# Shaping an antibody against a polynucleotide kinase

The target is a polynucleotide kinase from Phyllobacteriaceae, and the sequence here may be just one domain of it. The binding site covers a helical face and the loops around it, with a mixture of polar, charged and hydrophobic side chains. The binder is an antibody Fv, the paired heavy-chain and light-chain variable domains.

Target sequence: MSGWIGVDFDRTLAVYNGWKGYNHLGEPIMPMVDRIKRWLANGVEVRIFTARWCDVENRQTLQTLMHAWLAKLDIPPLKITNEKDFDTIEIWDDIAVGVEPNTGQCRMGPTGRPLW

Starting design: VH: EVQLQESGPSLVKPSQTLSLTCSVTGDTSGIYFFSWIRKFPGNKLEYMGYILNDGTTKYHPSLKSRISITRDTSKNQHYLQLSSVTTEDTATYYCANLSLDYWGEGTLVTVSA VL: DIVLTQSPATLSVTPGDSVSLSCRASQSIDDNLHWYQQKSHESPRLLIKYAKYRESGIPSRFSGSGSGTDFTLSINSVETEDFGMYFCQQNEDWPYTFGGGTKLEIK

Backbone model:
Amino acid sequence: MSGWIGVDFDRTLAVYNGWKGYNHLGEPIMPMVDRIKRWLANGVEVRIFTARWCDVENRQTLQTLMHAWLAKLDIPPLKITNEKDFDTIEIWDDIAVGVEPNTGQCRMGPTGRPLW
Amino acid sequence: EVQLQESGPSLVKPSQTLSLTCSVTGDTSGIYFFSWIRKFPGNKLEYMGYILNDGTTKYHPSLKSRISITRDTSKNQHYLQLSSVTTEDTATYYCANLSLDYWGEGTLVTVSA
Amino acid sequence: DIVLTQSPATLSVTPGDSVSLSCRASQSIDDNLHWYQQKSHESPRLLIKYAKYRESGIPSRFSGSGSGTDFTLSINSVETEDFGMYFCQQNEDWPYTFGGGTKLEIK
């Protein structure tokens, strides 16, 4: 498979109980961790796709913290991004709404919000 | 503003342990992620290691058996210990924050018999 | 370890000249490349992070470019306070490493 899968951090890969600063990372969500490990073992590139990366001033600290967090789980350093590119193949994100191609119809969306 | 200052001996004998303290002042706002970097004669820089707020450390592989980075949050200090030093450990030692955008003034440590 | 090779080792220029400093990585580091300035008897000063983002307070005559393995720090119209050492540094993979430096000196 060529391309990369983006995985959101807060509420998707790590438990999130409210904003506690750019330097706080929650506990791992093991089903997602195990899924990432299976992708990596099959040669799929995985990136952390996170709004935390919008804070350019704190990127270096965040990168080191996230890599240390991943290392405790035996996951190699993953690239961190807040942007899609032409090689993006999937996004795993708790706030995403899945859309049926070419229809404007949702396939799956955030739990508990009215669909328009 | 964050200010960092290294302190410790300027001369250490071979085989001894080099011990340095980094004192952090100013607006520290709970930031306790710090690094040690050294600059050898000839302008070669080495990222020695870091310590995170939960005590997690990471050390340069070439130093792993000899290095210890620790912290005392009540004093806003963190420490470098480098055991079994040789003359090859002569360098200017800097503490810095994790992002390397705040650096201490550096302290020259000479290892000499 | 990722090796960063800086060239030239020394660059002699007259104030007002525009210059480019090169940093080459031994493997792709994406944009995980940062530039530092160190003047005599001073601590290093962060200039550019993630290849292209100028640090707050750094004059606009400094700019960075590149990705992957080849990176450039550009200084448009060198000023007398710009003379000193310049280092690149990578945080792609541990251990984090520095380049050997480029000395910018007055001709």

All structures and binding outcomes here come from computation, not measurement. Residues are numbered sequentially along each chain rather than by an antibody scheme. Each round edits the working design, the best so far, and is compared with it.

## Aromatic side chains along the helix

Round 1. Should I expect heavy-chain Phe33 to Tyr, with heavy-chain Asp54 to Ser, to boost binding?

Result: No, a decline is predicted. Tyr33 keeps the phenylalanine's contacts with target Asn23, Thr61 and Leu65, and its hydroxyl adds a hydrogen bond to Asn23. Ser54, however, gives up the salt bridge to target Lys72. That loss may outweigh the new bond, though the edits are not tested separately here.

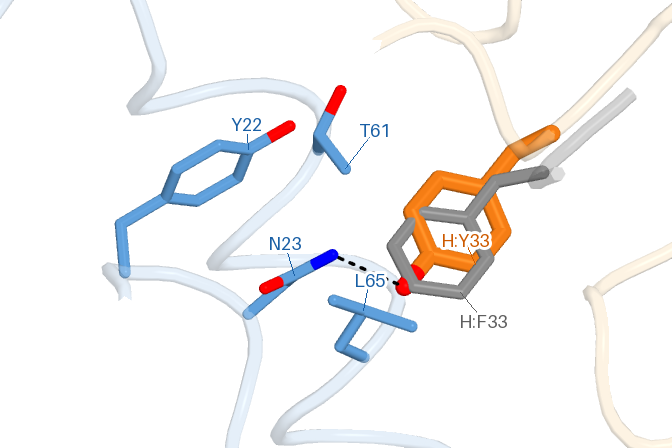
Heavy-chain Phe33 to Tyr near target Asn23, Thr61 and Leu65, with the old side chain in gray, the new one in orange and the target's residues in blue. Dashes in these pictures mark polar contacts in a single prediction; the text goes by what most predictions agree on, which may be fewer bonds.

Round 2. Is heavy-chain Tyr50 to Arg harmful or helpful?

Result: Very harmful, by the prediction. Tyr50 rests against target Thr64, whereas the arginine variant cannot be placed reliably on the target. A flexible, charged chain is probably a poor substitute for a flat ring here.

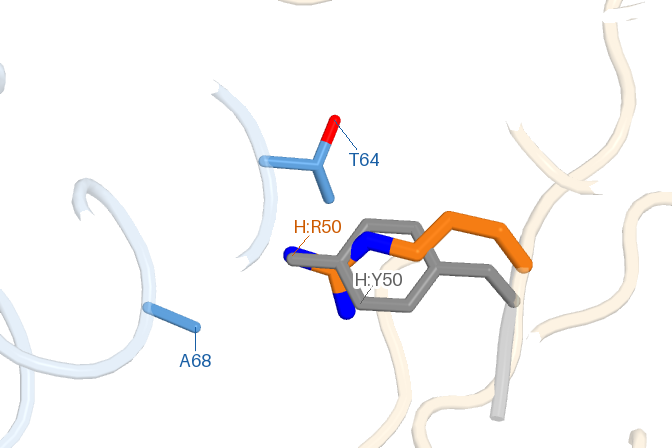
Heavy-chain Tyr50 to Arg, with target Thr64 and Ala68.

Round 3. Briefly: light-chain Tyr50 to Arg and binding?

Result: It is expected to impair it badly. This tyrosine lies against target Trp53, Arg59 and Gln60, and hydrogen-bonds to Gln63 and the backbones of Arg59 and Gln60. With arginine, no convincing complex emerges. Losing the ring while bringing positive charge near Arg59 could explain why.

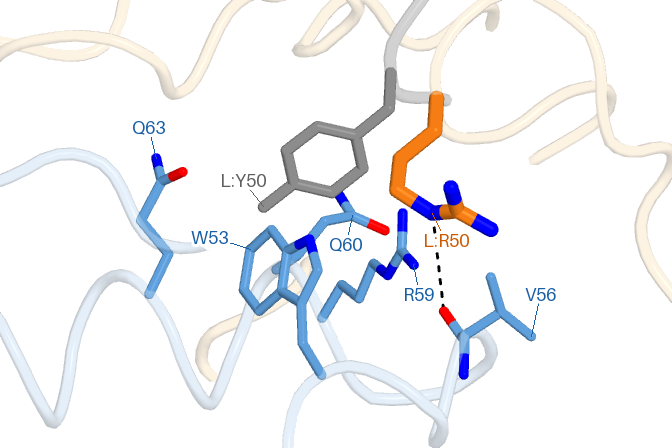
Light-chain Tyr50 to Arg, with target Trp53, Arg59, Gln60 and Gln63.

## Heavy-chain CDR1 and the Glu57 edge

Round 4. Should I expect heavy-chain Tyr32 to His to boost binding?

Result: Yes, a boost is predicted, and this becomes the working design. Neither residue touches the target consistently, and elsewhere light-chain Lys49 stops packing against target Glu57. The contacts do not explain the gain.

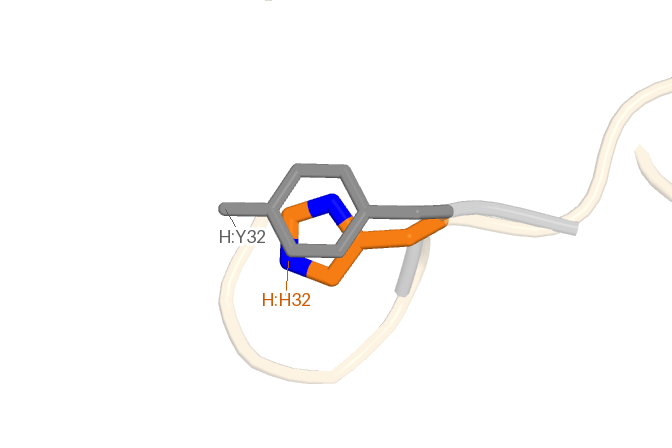
Heavy-chain Tyr32 to His, with no target residue close enough to draw.

Round 5. Is heavy-chain Phe33 to Trp, with heavy-chain Asp54 to Ser, harmful or helpful?

Result: Severely harmful, according to the model. The variant has no dependable binding position. Tryptophan may be too bulky for the space Phe33 fills beside target Asn23, Thr61 and Leu65, but serine also removes the charge that pairs with Lys72, so either edit could contribute.

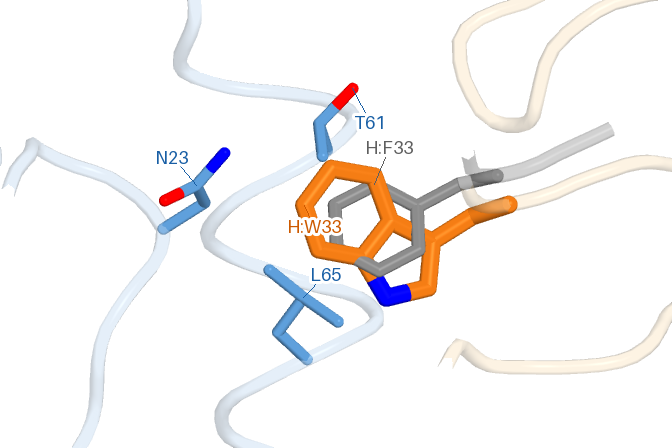
Heavy-chain Phe33 to Trp, with target Asn23, Thr61 and Leu65.

Round 6. Briefly: heavy-chain Phe33 to Tyr, light-chain Lys49 to Arg and light-chain Glu55 to His, and their effect on binding?

Result: They improve predicted binding, and all three are carried forward. Tyr33 again adds its hydrogen bond to target Asn23, this time with heavy-chain Asp54 intact. At framework position 49, lysine touches only target Val56. Arginine, with its broad head of hydrogen-bond donors, also reaches Glu57 and Gln60, bonding to the backbone of the first and to the second. Position 55 makes no lasting contact either way, though histidine removes a negative charge that sits near Glu57 in the starting design. No single edit can take the credit.

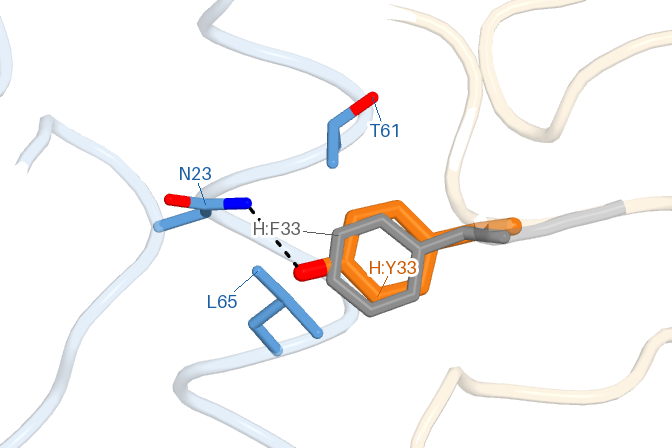
Heavy-chain Phe33 to Tyr, with target Asn23, Thr61 and Leu65.

## Heavy-chain CDR3 and the patch around Thr61

Round 7. Should I expect heavy-chain Leu98 to Asp to boost binding?

Result: No, expect a steep decline. Leucine packs against target Thr61 and Thr64, while aspartate hydrogen-bonds to Thr61 and loses Thr64. Nearby, heavy-chain His32 gains contact with target Tyr22, Asn23 and Thr61, but heavy-chain Tyr33 lets go of Asn23 and Leu65. Threonine offers a methyl group as well as a hydroxyl, and this spot seems to prefer nonpolar packing to a buried charge.

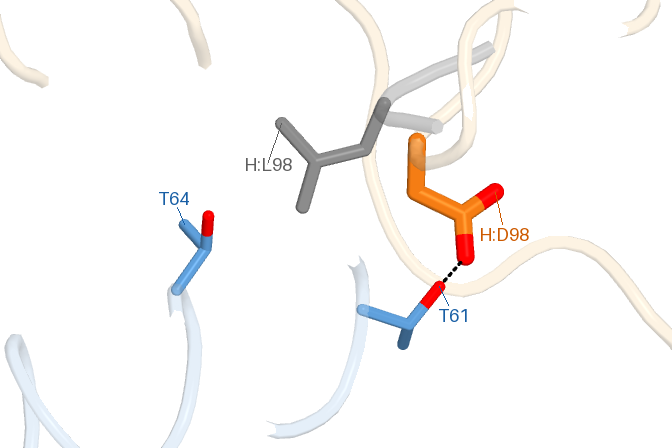
Heavy-chain Leu98 to Asp, with target Thr61 and Thr64.

Round 8. Are heavy-chain Tyr50 to Ile, heavy-chain Leu98 to Lys and light-chain Tyr53 to Asp harmful or helpful?

Result: Very harmful, in the prediction. The original residues cover target Thr64, Thr61 and Val56 between them, and without them the model finds no trustworthy arrangement. Removing two rings and putting charges at two packing positions plausibly costs too much, but the blame cannot be divided.

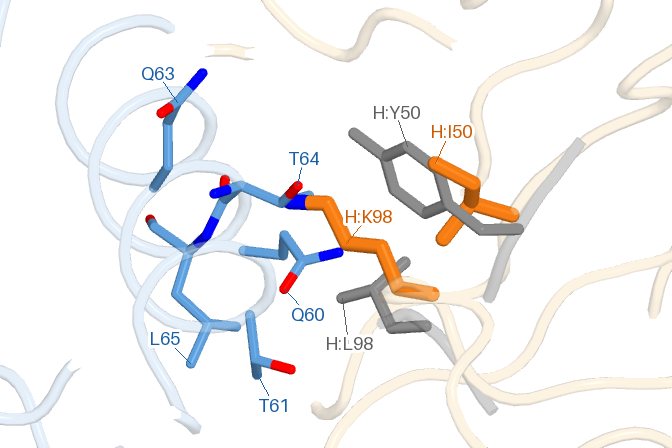
Heavy-chain Leu98 to Lys and Tyr50 to Ile, laid onto the earlier design's pose, with target Gln60, Thr61, Gln63, Thr64 and Leu65.

Round 9. Briefly: heavy-chain Leu98 to Ser, light-chain Asp30 to His and light-chain His34 to Asn, and their effect on binding?

Result: They sharply impair modelled binding. Ser98 hydrogen-bonds to target Thr61 but loses Thr64, and heavy-chain His32 and Tyr33 trade contacts much as in round 7. His30 touches target Lys79 without the aspartate's salt bridge, and Asn34 loses the histidine's contact with Gln60. Each loss could matter.

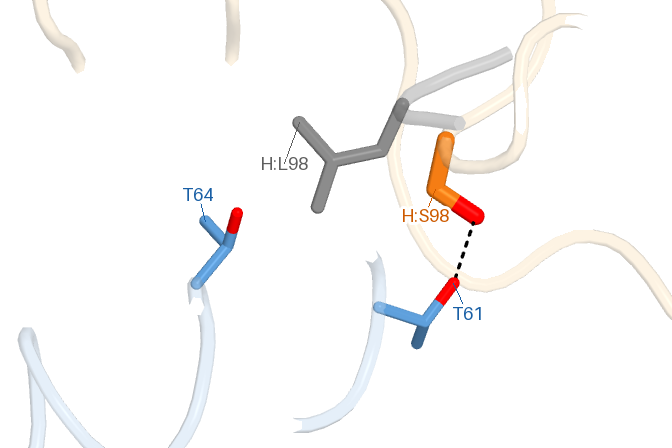
Heavy-chain Leu98 to Ser, with target Thr61 and Thr64.

Round 10. Should I expect heavy-chain Ser99 to Gly to boost binding?

Result: No, expect about the same binding, so serine stays. Ser99 packs against target Gln60 and hydrogen-bonds to both Gln60 and Thr61. Glycine keeps only a bond from its backbone to Thr61, which suggests that the serine side chain is less essential than it looks.

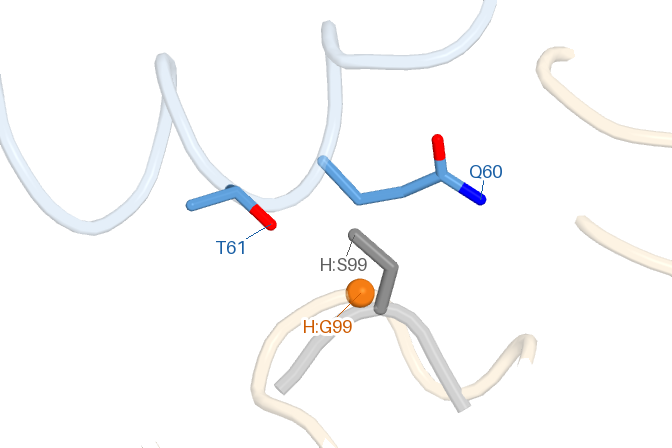
Heavy-chain Ser99 to Gly, with target Gln60 and Thr61.

Round 11. Is heavy-chain Ser99 to Thr harmful or helpful?

Result: Markedly harmful, as computed. Threonine keeps the backbone bond to target Gln60 and presses against Gln60 and Thr61, but the hydrogen bonds to Thr61 disappear. Since glycine is tolerated, the likely trouble is an extra methyl group crowding a tight spot.

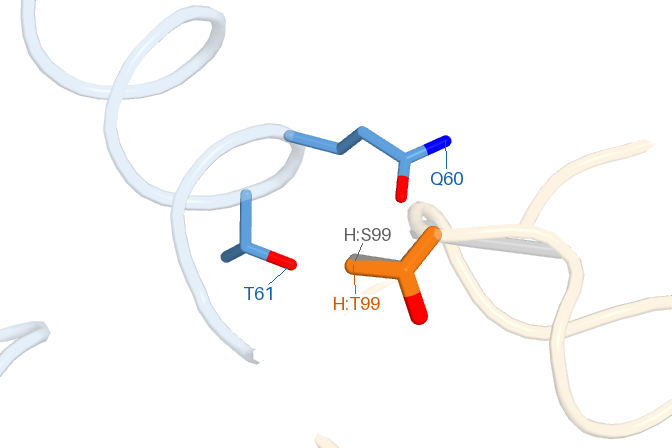
Heavy-chain Ser99 to Thr, with target Gln60 and Thr61.

Round 12. Briefly: heavy-chain Asp54 to Phe, heavy-chain Leu98 to Thr and light-chain Ser56 to Ala, and their effect on binding?

Result: They are predicted to impair it. Phe54 loses the salt bridge to target Lys72, and Thr98 trades leucine's packing for a hydrogen bond to Thr61. Ala56, like serine, only grazes target Glu57. Heavy-chain His32 picks up target Tyr22 and Asn23, and heavy-chain Leu52 picks up Thr64, apparently without making up for the losses.

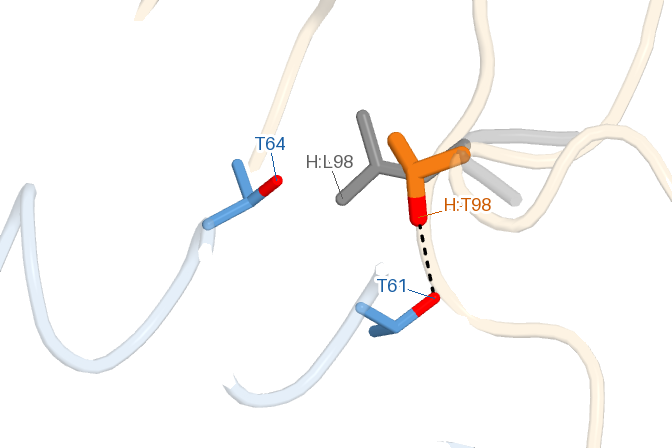
Heavy-chain Leu98 to Thr, with target Thr61 and Thr64.

Round 13. Should I expect heavy-chain Ser99 to Asp to boost binding?

Result: No, a decline is expected. Aspartate retains serine's links to target Gln60 and Thr61 and adds a hydrogen bond to the Gln60 backbone, so the contacts alone do not account for it. A larger, charged group may be costly to bury here, consistent with a preference for small, neutral residues.

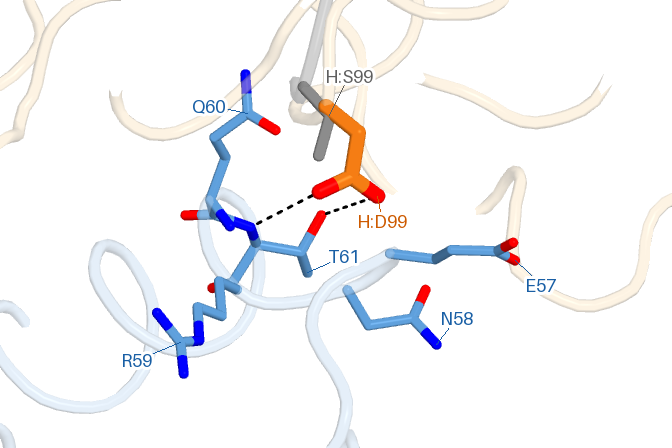
Heavy-chain Ser99 to Asp, with target Glu57, Gln60 and Thr61.

## The rim and light-chain CDR2

Round 14. Are light-chain Ser56 to Thr and light-chain Glu92 to Arg harmful or helpful?

Result: Helpful, the model suggests, and both join the working design. Thr56 turns a glancing contact with target Glu57 into a hydrogen bond. Glu92 has no stable partner, whereas the longer arginine donates a hydrogen bond to the backbone of target Pro77. Both add polar links at the rim, and either or both could supply the gain.

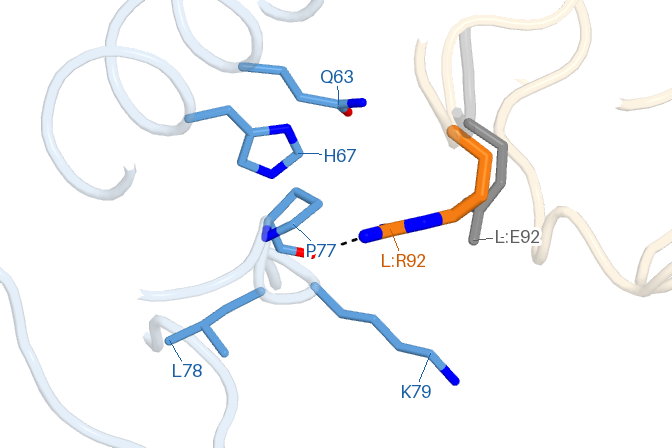
Light-chain Glu92 to Arg, with target Pro77, Leu78 and Lys79.

Round 15. Briefly: light-chain Arg49 to Ser and light-chain Tyr53 to Arg, and their effect on binding?

Result: Essentially no predicted effect, so neither is kept. Ser49 gives up arginine's contacts with target Val56 and Glu57 and only brushes Gln60. Arg53 preserves tyrosine's packing against Val56 and adds a salt bridge to Glu57. The changes may cancel, with one arginine standing in for the other beside this acidic residue.

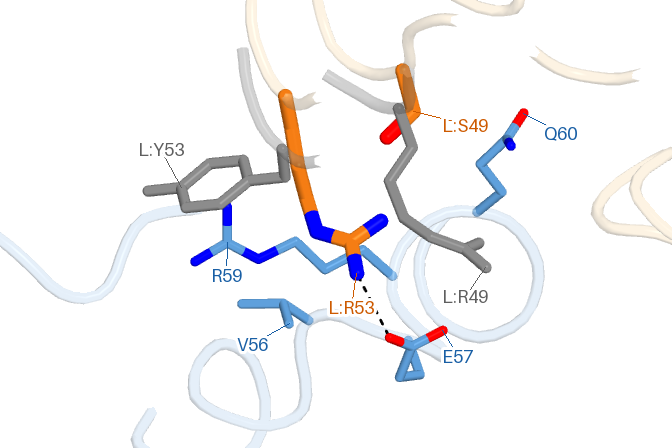
Light-chain Arg49 to Ser and Tyr53 to Arg, with target Val56, Glu57 and Gln60.

Round 16. Should I expect heavy-chain Asp54 to Tyr to boost binding?

Result: No, expect a large drop. The salt bridge to target Lys72 vanishes, and the ring finds no steady partner. This lone edit is the clearest sign that the position favors a negative charge, and it fits the declines in the variants carrying serine or phenylalanine there.

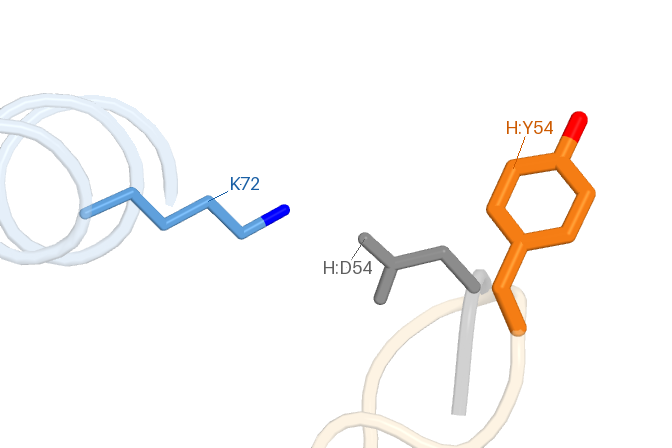
Heavy-chain Asp54 to Tyr, with target Lys72.

Round 17. Are light-chain Asp30 to Asn and light-chain Tyr50 to Leu harmful or helpful?

Result: Strongly harmful, in the model. Asn30 still touches target Lys79, with a hydrogen bond replacing the salt bridge. Leu50 touches only target Arg59 and makes none of tyrosine's hydrogen bonds. Light-chain Arg49 also stops packing against target Val56 and Gln60, and heavy-chain Ser99 loses its bond to the Thr61 backbone. Given round 3, losing the tyrosine is a likely contributor.

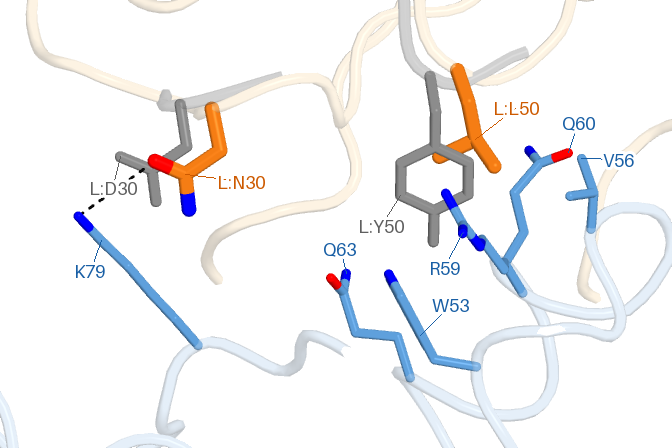
Light-chain Tyr50 to Leu and Asp30 to Asn, with target Trp53, Arg59, Gln60, Gln63 and Lys79.

Round 18. Briefly: heavy-chain Leu98 to Ile and light-chain Tyr50 to Trp, and their effect on binding?

Result: They impair computed binding. Ile98 keeps target Thr64 but loses Thr61. Trp50 still covers target Trp53, Arg59 and Gln60 but forms none of tyrosine's hydrogen bonds, and light-chain Arg49 stops packing against Gln60. Even these conservative swaps seem to miss something, perhaps leucine's shape, tyrosine's hydroxyl or both.

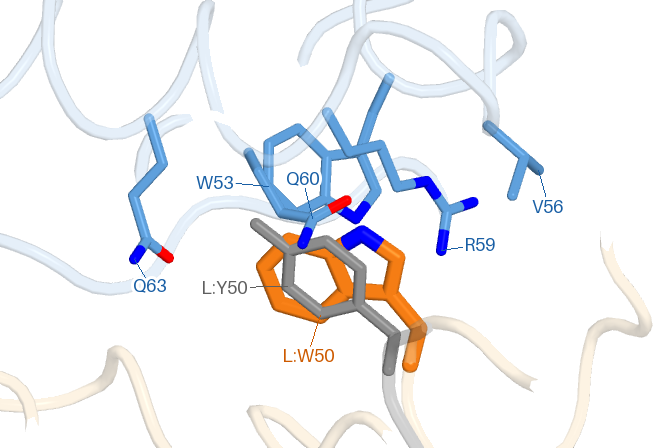
Light-chain Tyr50 to Trp, with target Trp53, Arg59, Gln60 and Gln63.

## The whole interface

The best design is the one from round 14. It carries heavy-chain Tyr32 to His and Phe33 to Tyr, plus light-chain Lys49 to Arg, Glu55 to His, Ser56 to Thr and Glu92 to Arg. Its predicted binding is far better than the starting design's, and its interface is modelled with confidence.

Final design: VH: EVQLQESGPSLVKPSQTLSLTCSVTGDTSGIHYFSWIRKFPGNKLEYMGYILNDGTTKYHPSLKSRISITRDTSKNQHYLQLSSVTTEDTATYYCANLSLDYWGEGTLVTVSA VL: DIVLTQSPATLSVTPGDSVSLSCRASQSIDDNLHWYQQKSHESPRLLIRYAKYRHTGIPSRFSGSGSGTDFTLSINSVETEDFGMYFCQQNRDWPYTFGGGTKLEIK

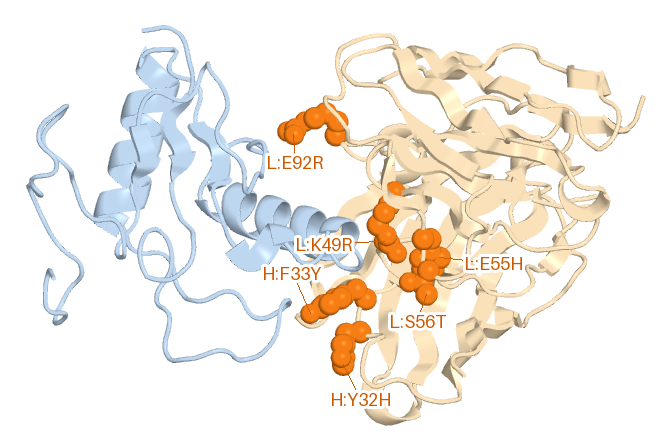
The whole final complex, with the target in pale blue, the binder in pale orange and the side chains that differ from the start as orange spheres.

At the center, the predictions favor light-chain Tyr50 against target Trp53, Arg59, Gln60 and Gln63, and heavy-chain Tyr50 against Thr64. They favor heavy-chain Leu98 across target Thr61 and Thr64, with a small, neutral serine or glycine at heavy-chain 99.

Around the edge, they favor heavy-chain Asp54 opposite target Lys72 and, less certainly, light-chain Asp30 opposite Lys79. The target's Glu57 edge appears to suit an arginine at light-chain 49 or 53. Hydrogen-bond partners at heavy-chain Tyr33 and light-chain Thr56 and Arg92 look useful, though they improve predictions only in combinations. Heavy-chain His32 helps for reasons that remain unclear.

The predictions argue against replacing either Tyr50 with arginine, removing the charge at heavy-chain 54, enlarging heavy-chain 99, or trading the nonpolar packing of heavy-chain Leu98 for a hydrogen bond.